Biochemist: A histidine, the second of an adjacent pair on a helix, marks this site on the phage gp6-like head-tail connector protein from Negativicutes.

The target sequence is: MEVDAIKTYLRIDDDMVDDDELIQSLMDAAVEYIQNQTGKQYAKDDNVWNVCIRLLVAHWYSNRTLNPTKPGNLSEFPHSVTALIHHIALCQSYPVVTTS

The starting minibinder is: SNEWLREIYRDGMKELVVSMIKKYDKNAIVTSSVSEEDDDDDDDSKLYVDAIVKFSKTGNISRVRFIFANGKLTMEYDSEDGEKVYDFLFN

Predicted complex (target, then binder):
């Protein structure tokens, strides 16, 4: 999923590029966060993962103006986002993170 | 304020439910709506996504409800098609 796709979701104009590096960093952090919480490997083509990523990015991006020194605030997710992450963790069809 | 963020979450949860149903039936036609409920009995708020689904392979229309509550996602249904969605998603 690309930064421009997330900007559309966040209602940020394509030609406003000031936050592109921040948004990319939040996307990377969201992928890492979901993998760490669920034990499941990122599924690039899965819209369930993509929605979860967008919600996390939206949460952290919104909080950047309230606490700009603390990206990736983990403590105040809506219960619905927590429920989604828990569902991903229980979903047997997603590959488990493994190292070979 | 958080009103922009709440709108983003509600839109995201609608899109999520559509995507989950379409994992089962790619060509399904889905209409969904989001509601929230403060449940004083449980102390936790609940988020509901109600979907009316026209399944492409059966032509049947049925209703399902996705429930985000207590840190868990579950689904209620009243049809055989809805049961198949549940079995596919929640195994």

Structural biologist: That is the target's His87. All structures and binding outcomes here are computed, not measured. Mutated residues belong to the binder and their partners to the target, and the parent is the best design so far.

Biochemist: In Met13Asn+Leu47Gln, the methionine lies against target Leu55, Ser80 and Val81, while the leucine grazes Ser80. Is predicted affinity enhanced?

Structural biologist: No, greatly diminished. No reliable pose emerges. Polar amides may suit this largely nonpolar patch poorly, but neither mutation is isolated.

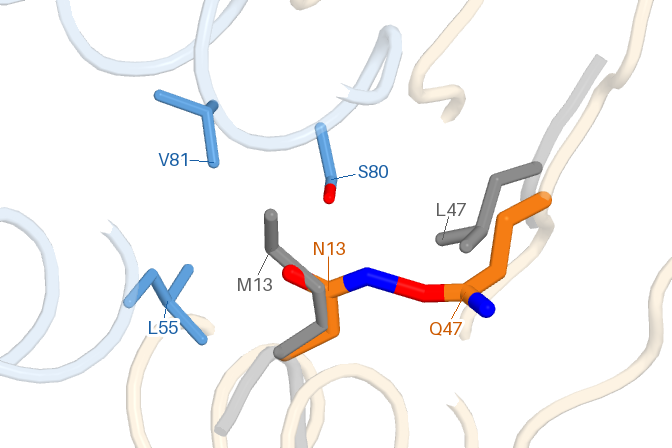
Met13Asn+Leu47Gln near Leu55, Ser80 and Val81, with old side chains gray, new ones orange and target residues blue. Each close-up shows one of several predicted models, with close polar atoms joined by dashes; only those that persist from model to model count as bonds in the text.

Biochemist: Glu7Gln+Asp44Glu+Leu89Phe changes residues that only brush Arg11, His79 and His87, respectively. Is it a predicted downgrade?

Structural biologist: Yes, a large one. Glu44 settles against His79, while binder Glu15 and Lys23 lose touch with Val51 and Val48. These modest shifts hardly explain the drop.

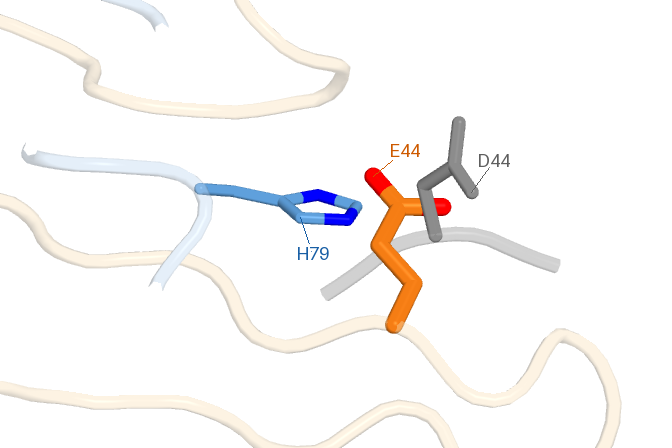
Asp44Glu beside target His79.

Biochemist: Leu5 contacts Ala58, His59 and Ser62; Glu15 touches Val51 and forms a salt bridge with Arg54; Gly71 skirts the His79 helix. Does modelled binding survive Leu5Lys+Glu15Lys+Gly71Ser intact?

Structural biologist: No, it weakens sharply, with no dependable pose. Plausibly Arg54 repels Lys15, and Lys5 puts charge where nonpolar contact is needed.

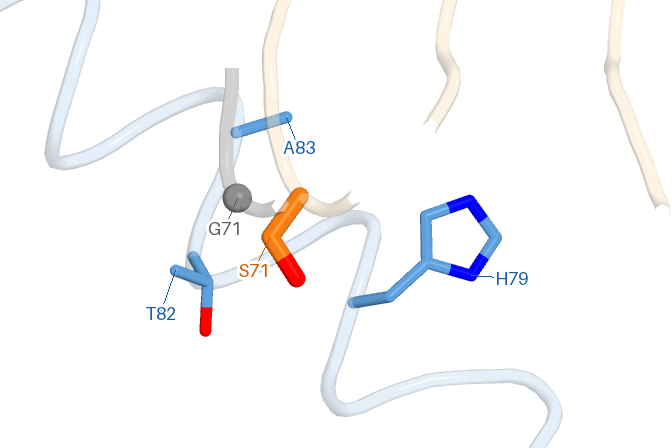
Gly71Ser near target His79, Thr82 and Ala83.

Biochemist: Ser19 grazes Asn47, and Lys23 pairs with Asp46 and touches Val48. Would Ser19Glu+Lys23Asn strengthen predicted binding?

Structural biologist: No, it would weaken greatly, and the binder's placement is uncertain. Removing a positive charge and adding a negative one near Asp46 may be unfavorable.

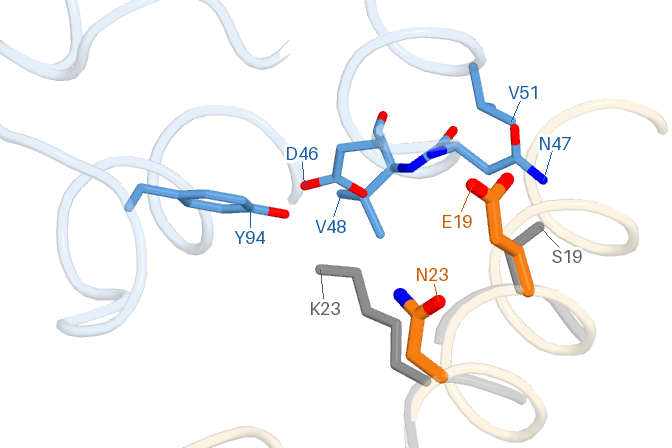
Ser19Glu+Lys23Asn laid onto the parent's pose, near target Asp46, Asn47 and Val48.

Biochemist: Leu16 meets Val48, Val51 and Leu84, and Lys72 rests on His86. Does Leu16Ala+Lys72Val impair predicted binding?

Structural biologist: No, it improves it, and this becomes the parent. Ala16 keeps Val51 and Leu84, while Val72 only brushes Ala83 and His86. Binder Met13 and Phe68 now reach Leu84, although Asp11 loses its salt bridge to Arg11. The smaller alanine may allow closer seating, but the credit is shared.

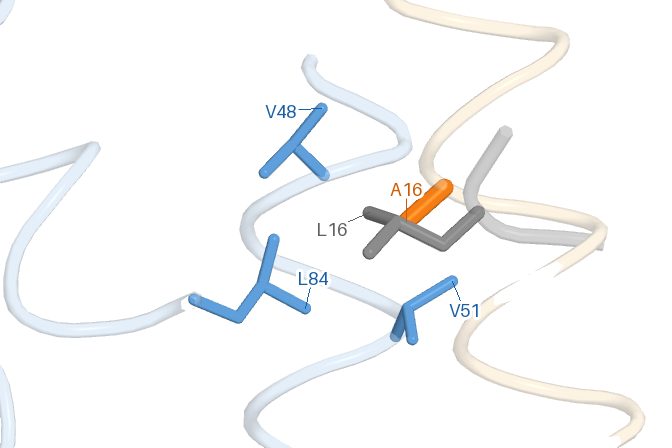
Leu16Ala beside target Val48, Val51 and Leu84.

Biochemist: Binder Tyr9 contacts Leu55, Pro78 and Val81 and hydrogen-bonds to His59; Leu47 rests on Ser80. Does Tyr9Met+Leu47Thr enhance predicted affinity?

Structural biologist: No, it is comparable, so the parent stays. Met9 keeps the nonpolar contacts without the hydrogen bond, and Thr47 has no consistent partner. Hydrophobic bulk seems sufficient at position 9.

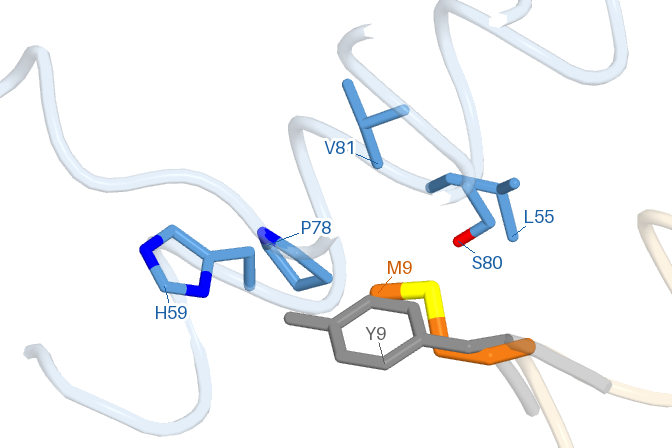
Tyr9Met among target Leu55, His59, Pro78 and Val81.

Biochemist: Trp4 grazes Leu10 and Ser62, Ser45 grazes His79, and Phe90 lies against His87. Is Trp4Arg+Ser45His+Phe90Tyr a predicted downgrade?

Structural biologist: No, an upgrade, and the new parent. Tyr90 hydrogen-bonds to His87 and also reaches target Leu90 and Cys91, while binder Asp87 and Phe88 gain backbone hydrogen bonds to Gln92. Arg4 lies along Arg11, and His45 remains marginal. The added hydroxyl may anchor the binder's last helix, though it is not tested alone.

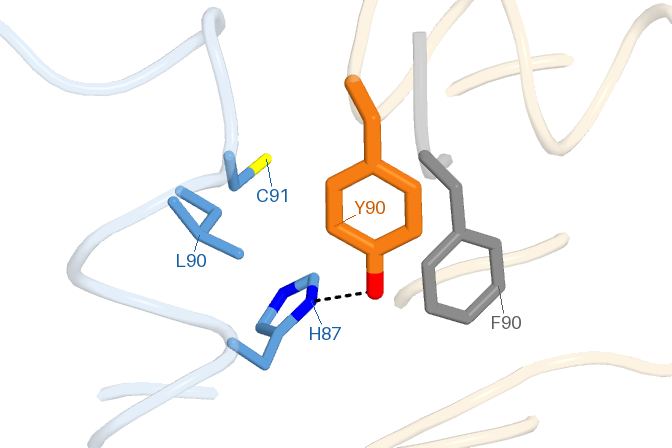
Phe90Tyr with target His87, Leu90 and Cys91.

Biochemist: In a binder loop, Asp44 has no lasting contact and His45 brushes His79. Does modelled binding survive Asp44Ser+His45Phe intact?

Structural biologist: Yes, intact but no better, so the parent stands. Ser44 stays free and Phe45 skims His79 and Ser80, suggesting that this loop contributes little.

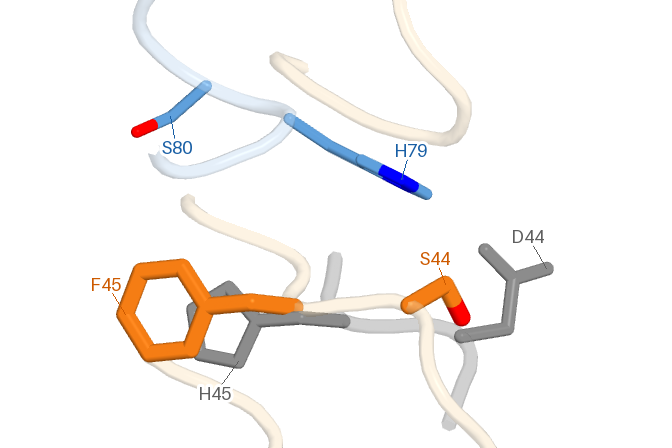
Asp44Ser+His45Phe near target His79 and Ser80.

Biochemist: Leu5 contacts Ala58 and Ser62. Leu73 lies on Ala83 and His87 with a backbone hydrogen bond to His86, and Phe88 makes one to Gln92. Would Leu5Thr+Leu73Lys+Phe88Gln strengthen predicted binding?

Structural biologist: No, it would weaken greatly. Thr5 only skims Ser62, and Lys73 and Gln88 disengage. Losing both leucines probably loosens separate hydrophobic anchors.

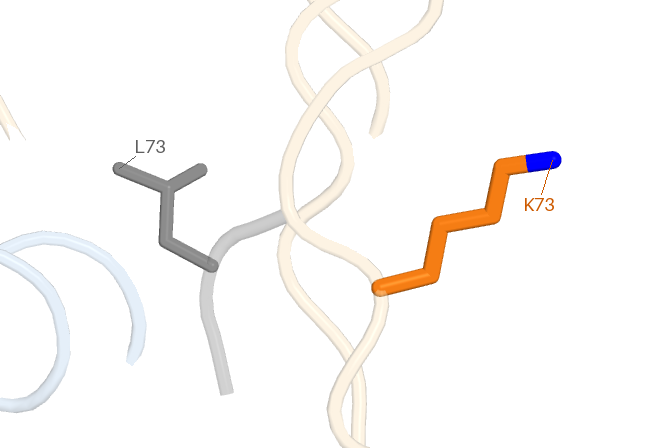
Leu73Lys, with the old binder laid onto the new pose and no target residue close enough to draw.

Biochemist: Leu5Val+Met13Phe+Met20Thr changes that first leucine again, along with Met13, on Leu55, Ser80, Val81 and Leu84, and Met20, on Val48 and His87. Does it impair predicted binding?

Structural biologist: Yes, it does. Val5 loses Ala58, Phe13 loses Val81, and Thr20 gives up Val48 but hydrogen-bonds to His87. The short, branched replacements may lack the reach of the originals.

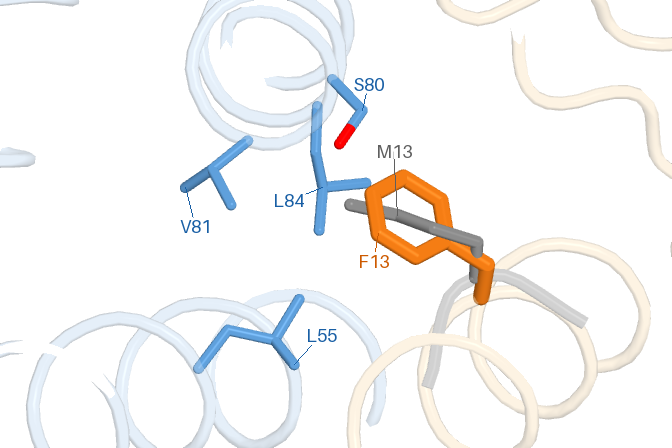
Met13Phe among target Leu55, Ser80, Val81 and Leu84.

Biochemist: Gly12 sits lightly against target Tyr9, Val51, Arg54 and Leu55. Glu15 engages Asn47, Val51 and Arg54, and Ala16 touches Val51. Does Gly12Glu+Glu15Asp+Ala16Gln enhance predicted affinity?

Structural biologist: No, it is much diminished. Glu12 bonds to target Tyr9 and Arg54, and Gln16 spreads across Asn47, Val48, Val51 and Leu84. But Asp15 disengages, and binder Ile8 and Tyr9 lose their hydrogen bonds. The added bulk may displace the first helix.

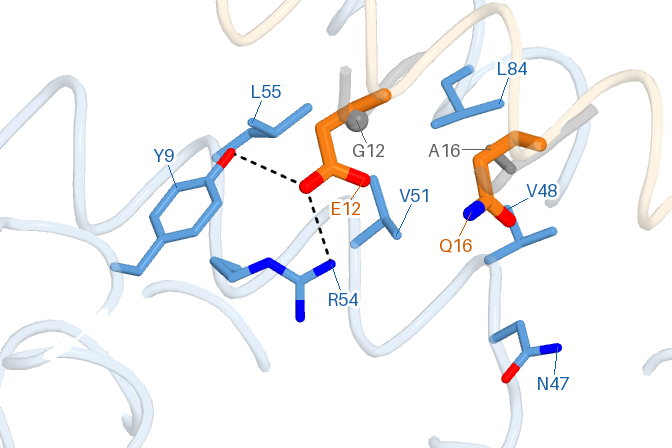
Gly12Glu+Ala16Gln near target Tyr9, Val51, Arg54 and Leu84.

Biochemist: Glu15Ser+Asn70His replaces that same glutamate, Arg54's salt-bridge partner, and an asparagine grazing His79. Is it a predicted downgrade?

Structural biologist: No, essentially a lateral move, and it is not kept. Ser15 still hydrogen-bonds to Asn47, and His70 remains peripheral. The salt bridge appears dispensable.

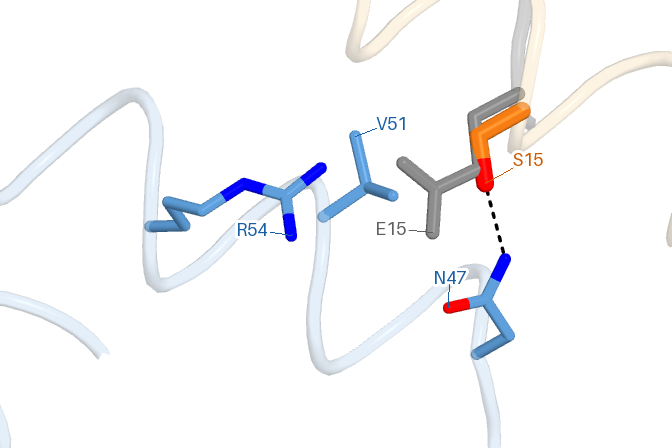
Glu15Ser near target Asn47, Val51 and Arg54.

Biochemist: Ser19 hydrogen-bonds to Asn47, Asp87 to Gln92 through the backbone, and Tyr90 to His87. Does modelled binding survive Ser19Gly+Asp87Lys+Tyr90Phe intact?

Structural biologist: No, it weakens. Those bonds all disappear, and Phe90 merely brushes His87, without reaching target Leu90 or Cys91. Any of these losses could contribute.

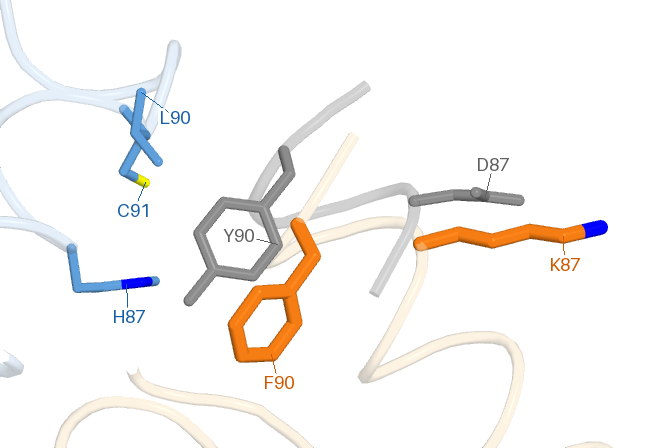
Asp87Lys+Tyr90Phe near target His87, Leu90 and Cys91.

Biochemist: Leu73 and Tyr90 both lie against His87. Would Leu73Val+Tyr90Phe strengthen predicted binding?

Structural biologist: No, it would weaken instead. Val73 keeps His87 but loses Ala83 and the bond to His86, and Phe90 again makes only glancing contact. Both the leucine's length and the tyrosine's hydroxyl may matter.

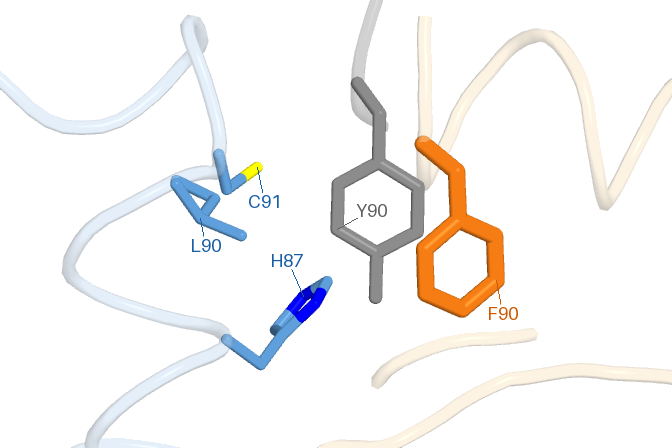
Tyr90Phe beside target His87, Leu90 and Cys91.

Biochemist: Gly12 lies close to Val51 and Leu55, Phe68 covers Ser80, Ala83 and Leu84, and Leu73 rests on Ala83 and His87. Does Gly12Leu+Phe68Gln+Leu73Trp impair predicted binding?

Structural biologist: Yes, it is impaired. Leu12 and Trp73 make fuller contact, but Gln68 leaves Ser80 and Leu84 for His79. Binder Ile8 and Tyr9 lose their hydrogen bonds, as they do with Glu12, again suggesting crowding at position 12.

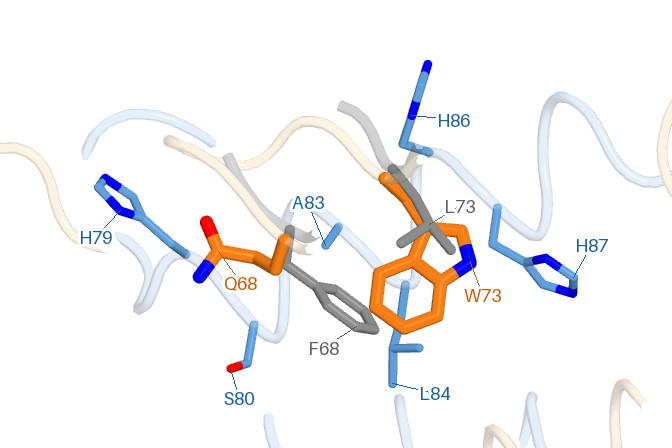
Phe68Gln+Leu73Trp along target His79, Ala83, Leu84, His86 and His87.

Biochemist: Asp44 has no regular partner, while Tyr90 engages His87, Leu90 and Cys91. Does Asp44Ser+Tyr90Trp enhance predicted affinity?

Structural biologist: No, it is diminished. Trp90 touches only His87, without the hydrogen bond, and binder residues 87 and 88 release Gln92. Since Asp44Ser is tolerated in an earlier design, tryptophan is the likelier cause.

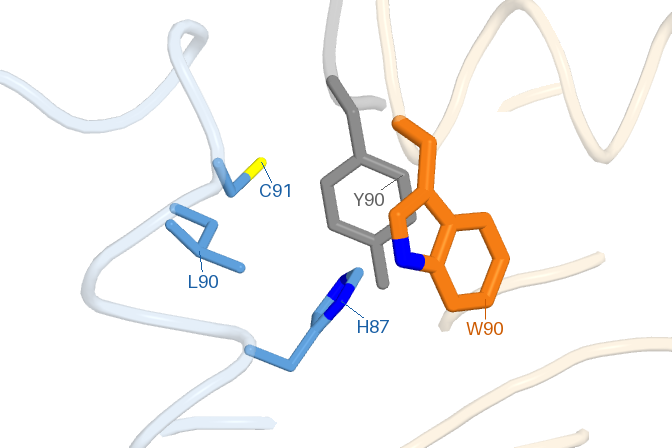
Tyr90Trp beside target His87, Leu90 and Cys91.

Biochemist: Met13 spans the patch from Leu55 to Leu84, Ala69 grazes Ala83, and Phe88 has its backbone bond to Gln92. Is Met13Ser+Ala69Ser+Phe88Asp a predicted downgrade?

Structural biologist: No, about level, and the parent remains. Ser13 only skims Ser80, Ser69 skims His79, Asp88 disengages, and binder Lys23 loses Asp46. The contacts do not explain this tolerance, but Met13 seems less essential than its earlier replacements imply.

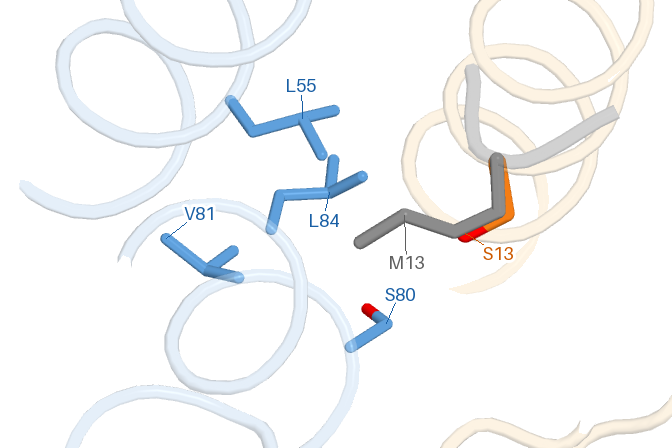
Met13Ser near target Leu55, Ser80, Val81 and Leu84.

Biochemist: Asn2 has no stable contact, Glu15 pairs with Arg54, and Leu73 covers Ala83 and His87. Does modelled binding survive Asn2Gln+Glu15Arg+Leu73Lys intact?

Structural biologist: No, it weakens drastically, leaving no trustworthy pose. Repulsion from Arg54 probably compounds the cost of charging a hydrophobic position.

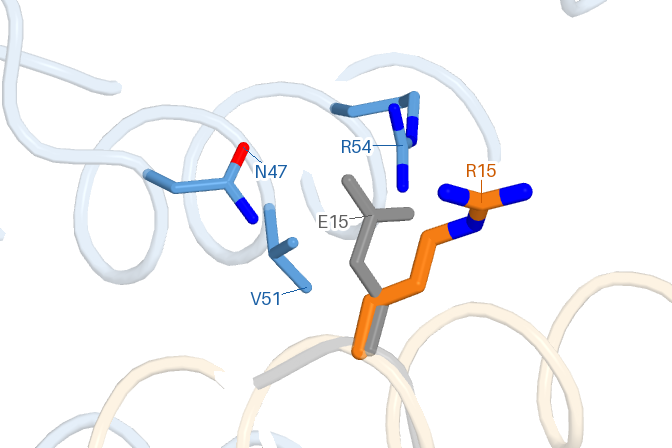
Glu15Arg laid onto the parent's pose, near target Asn47, Val51 and Arg54.

Biochemist: Glu15Arg+Asp43Asn changes that glutamate and a loop aspartate brushing His79. Would predicted binding get stronger?

Structural biologist: No, it would weaken. Arg15 only grazes Val51, Asn43 disengages, and binder Ser19 loses its bond to Asn47. With Asp43 so peripheral, positive charge beside Arg54 is the likelier culprit.

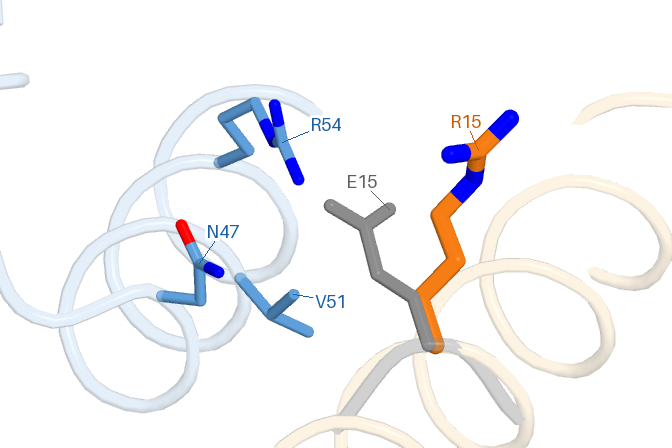
Glu15Arg near target Asn47, Val51 and Arg54.

Biochemist: Which design is best overall?

Structural biologist: The one carrying Trp4Arg+Leu16Ala+Ser45His+Lys72Val+Phe90Tyr. Its predicted binding is far better than the start's, and its interface is modelled with confidence.

Its sequence is: SNERLREIYRDGMKEAVVSMIKKYDKNAIVTSSVSEEDDDDDDDHKLYVDAIVKFSKTGNISRVRFIFANGVLTMEYDSEDGEKVYDFLYN

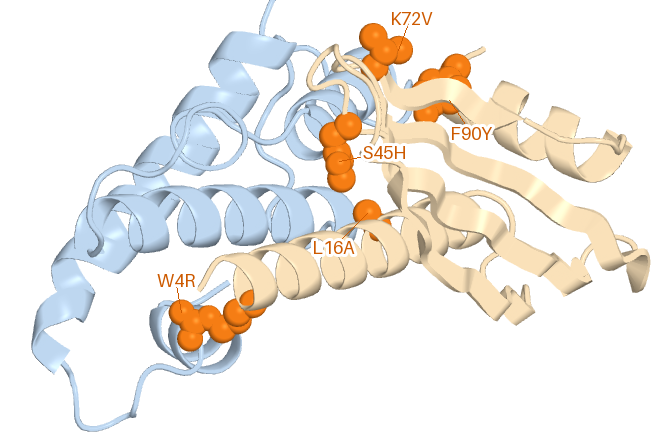
The final complex, with the target pale blue, the binder pale orange and side chains that differ from the start as orange spheres.

Biochemist: What does this target want from a binder?

Structural biologist: Most evidence comes from combined mutations, but the predictions favor Tyr90 and Leu73 around target His87, the tyrosine supplying a hydrogen bond that phenylalanine and tryptophan do not. Nearby, the best design keeps Phe68 over Ala83 and Leu84, and Met20 between Val48 and His87.

Along the binder's first helix, they favor leucine at 5 against Ala58, a large hydrophobic residue at 9 against Leu55 and Pro78, and small residues at 12 and 16. Position 15 suits glutamate or serine, which both hydrogen-bond to Asn47. Positions 13, 44 and 45 accept some substitutions.

The changes to avoid are positive charge facing Arg54, bulk at 12, shortening or charging Leu5 or Leu73, and replacing Tyr90.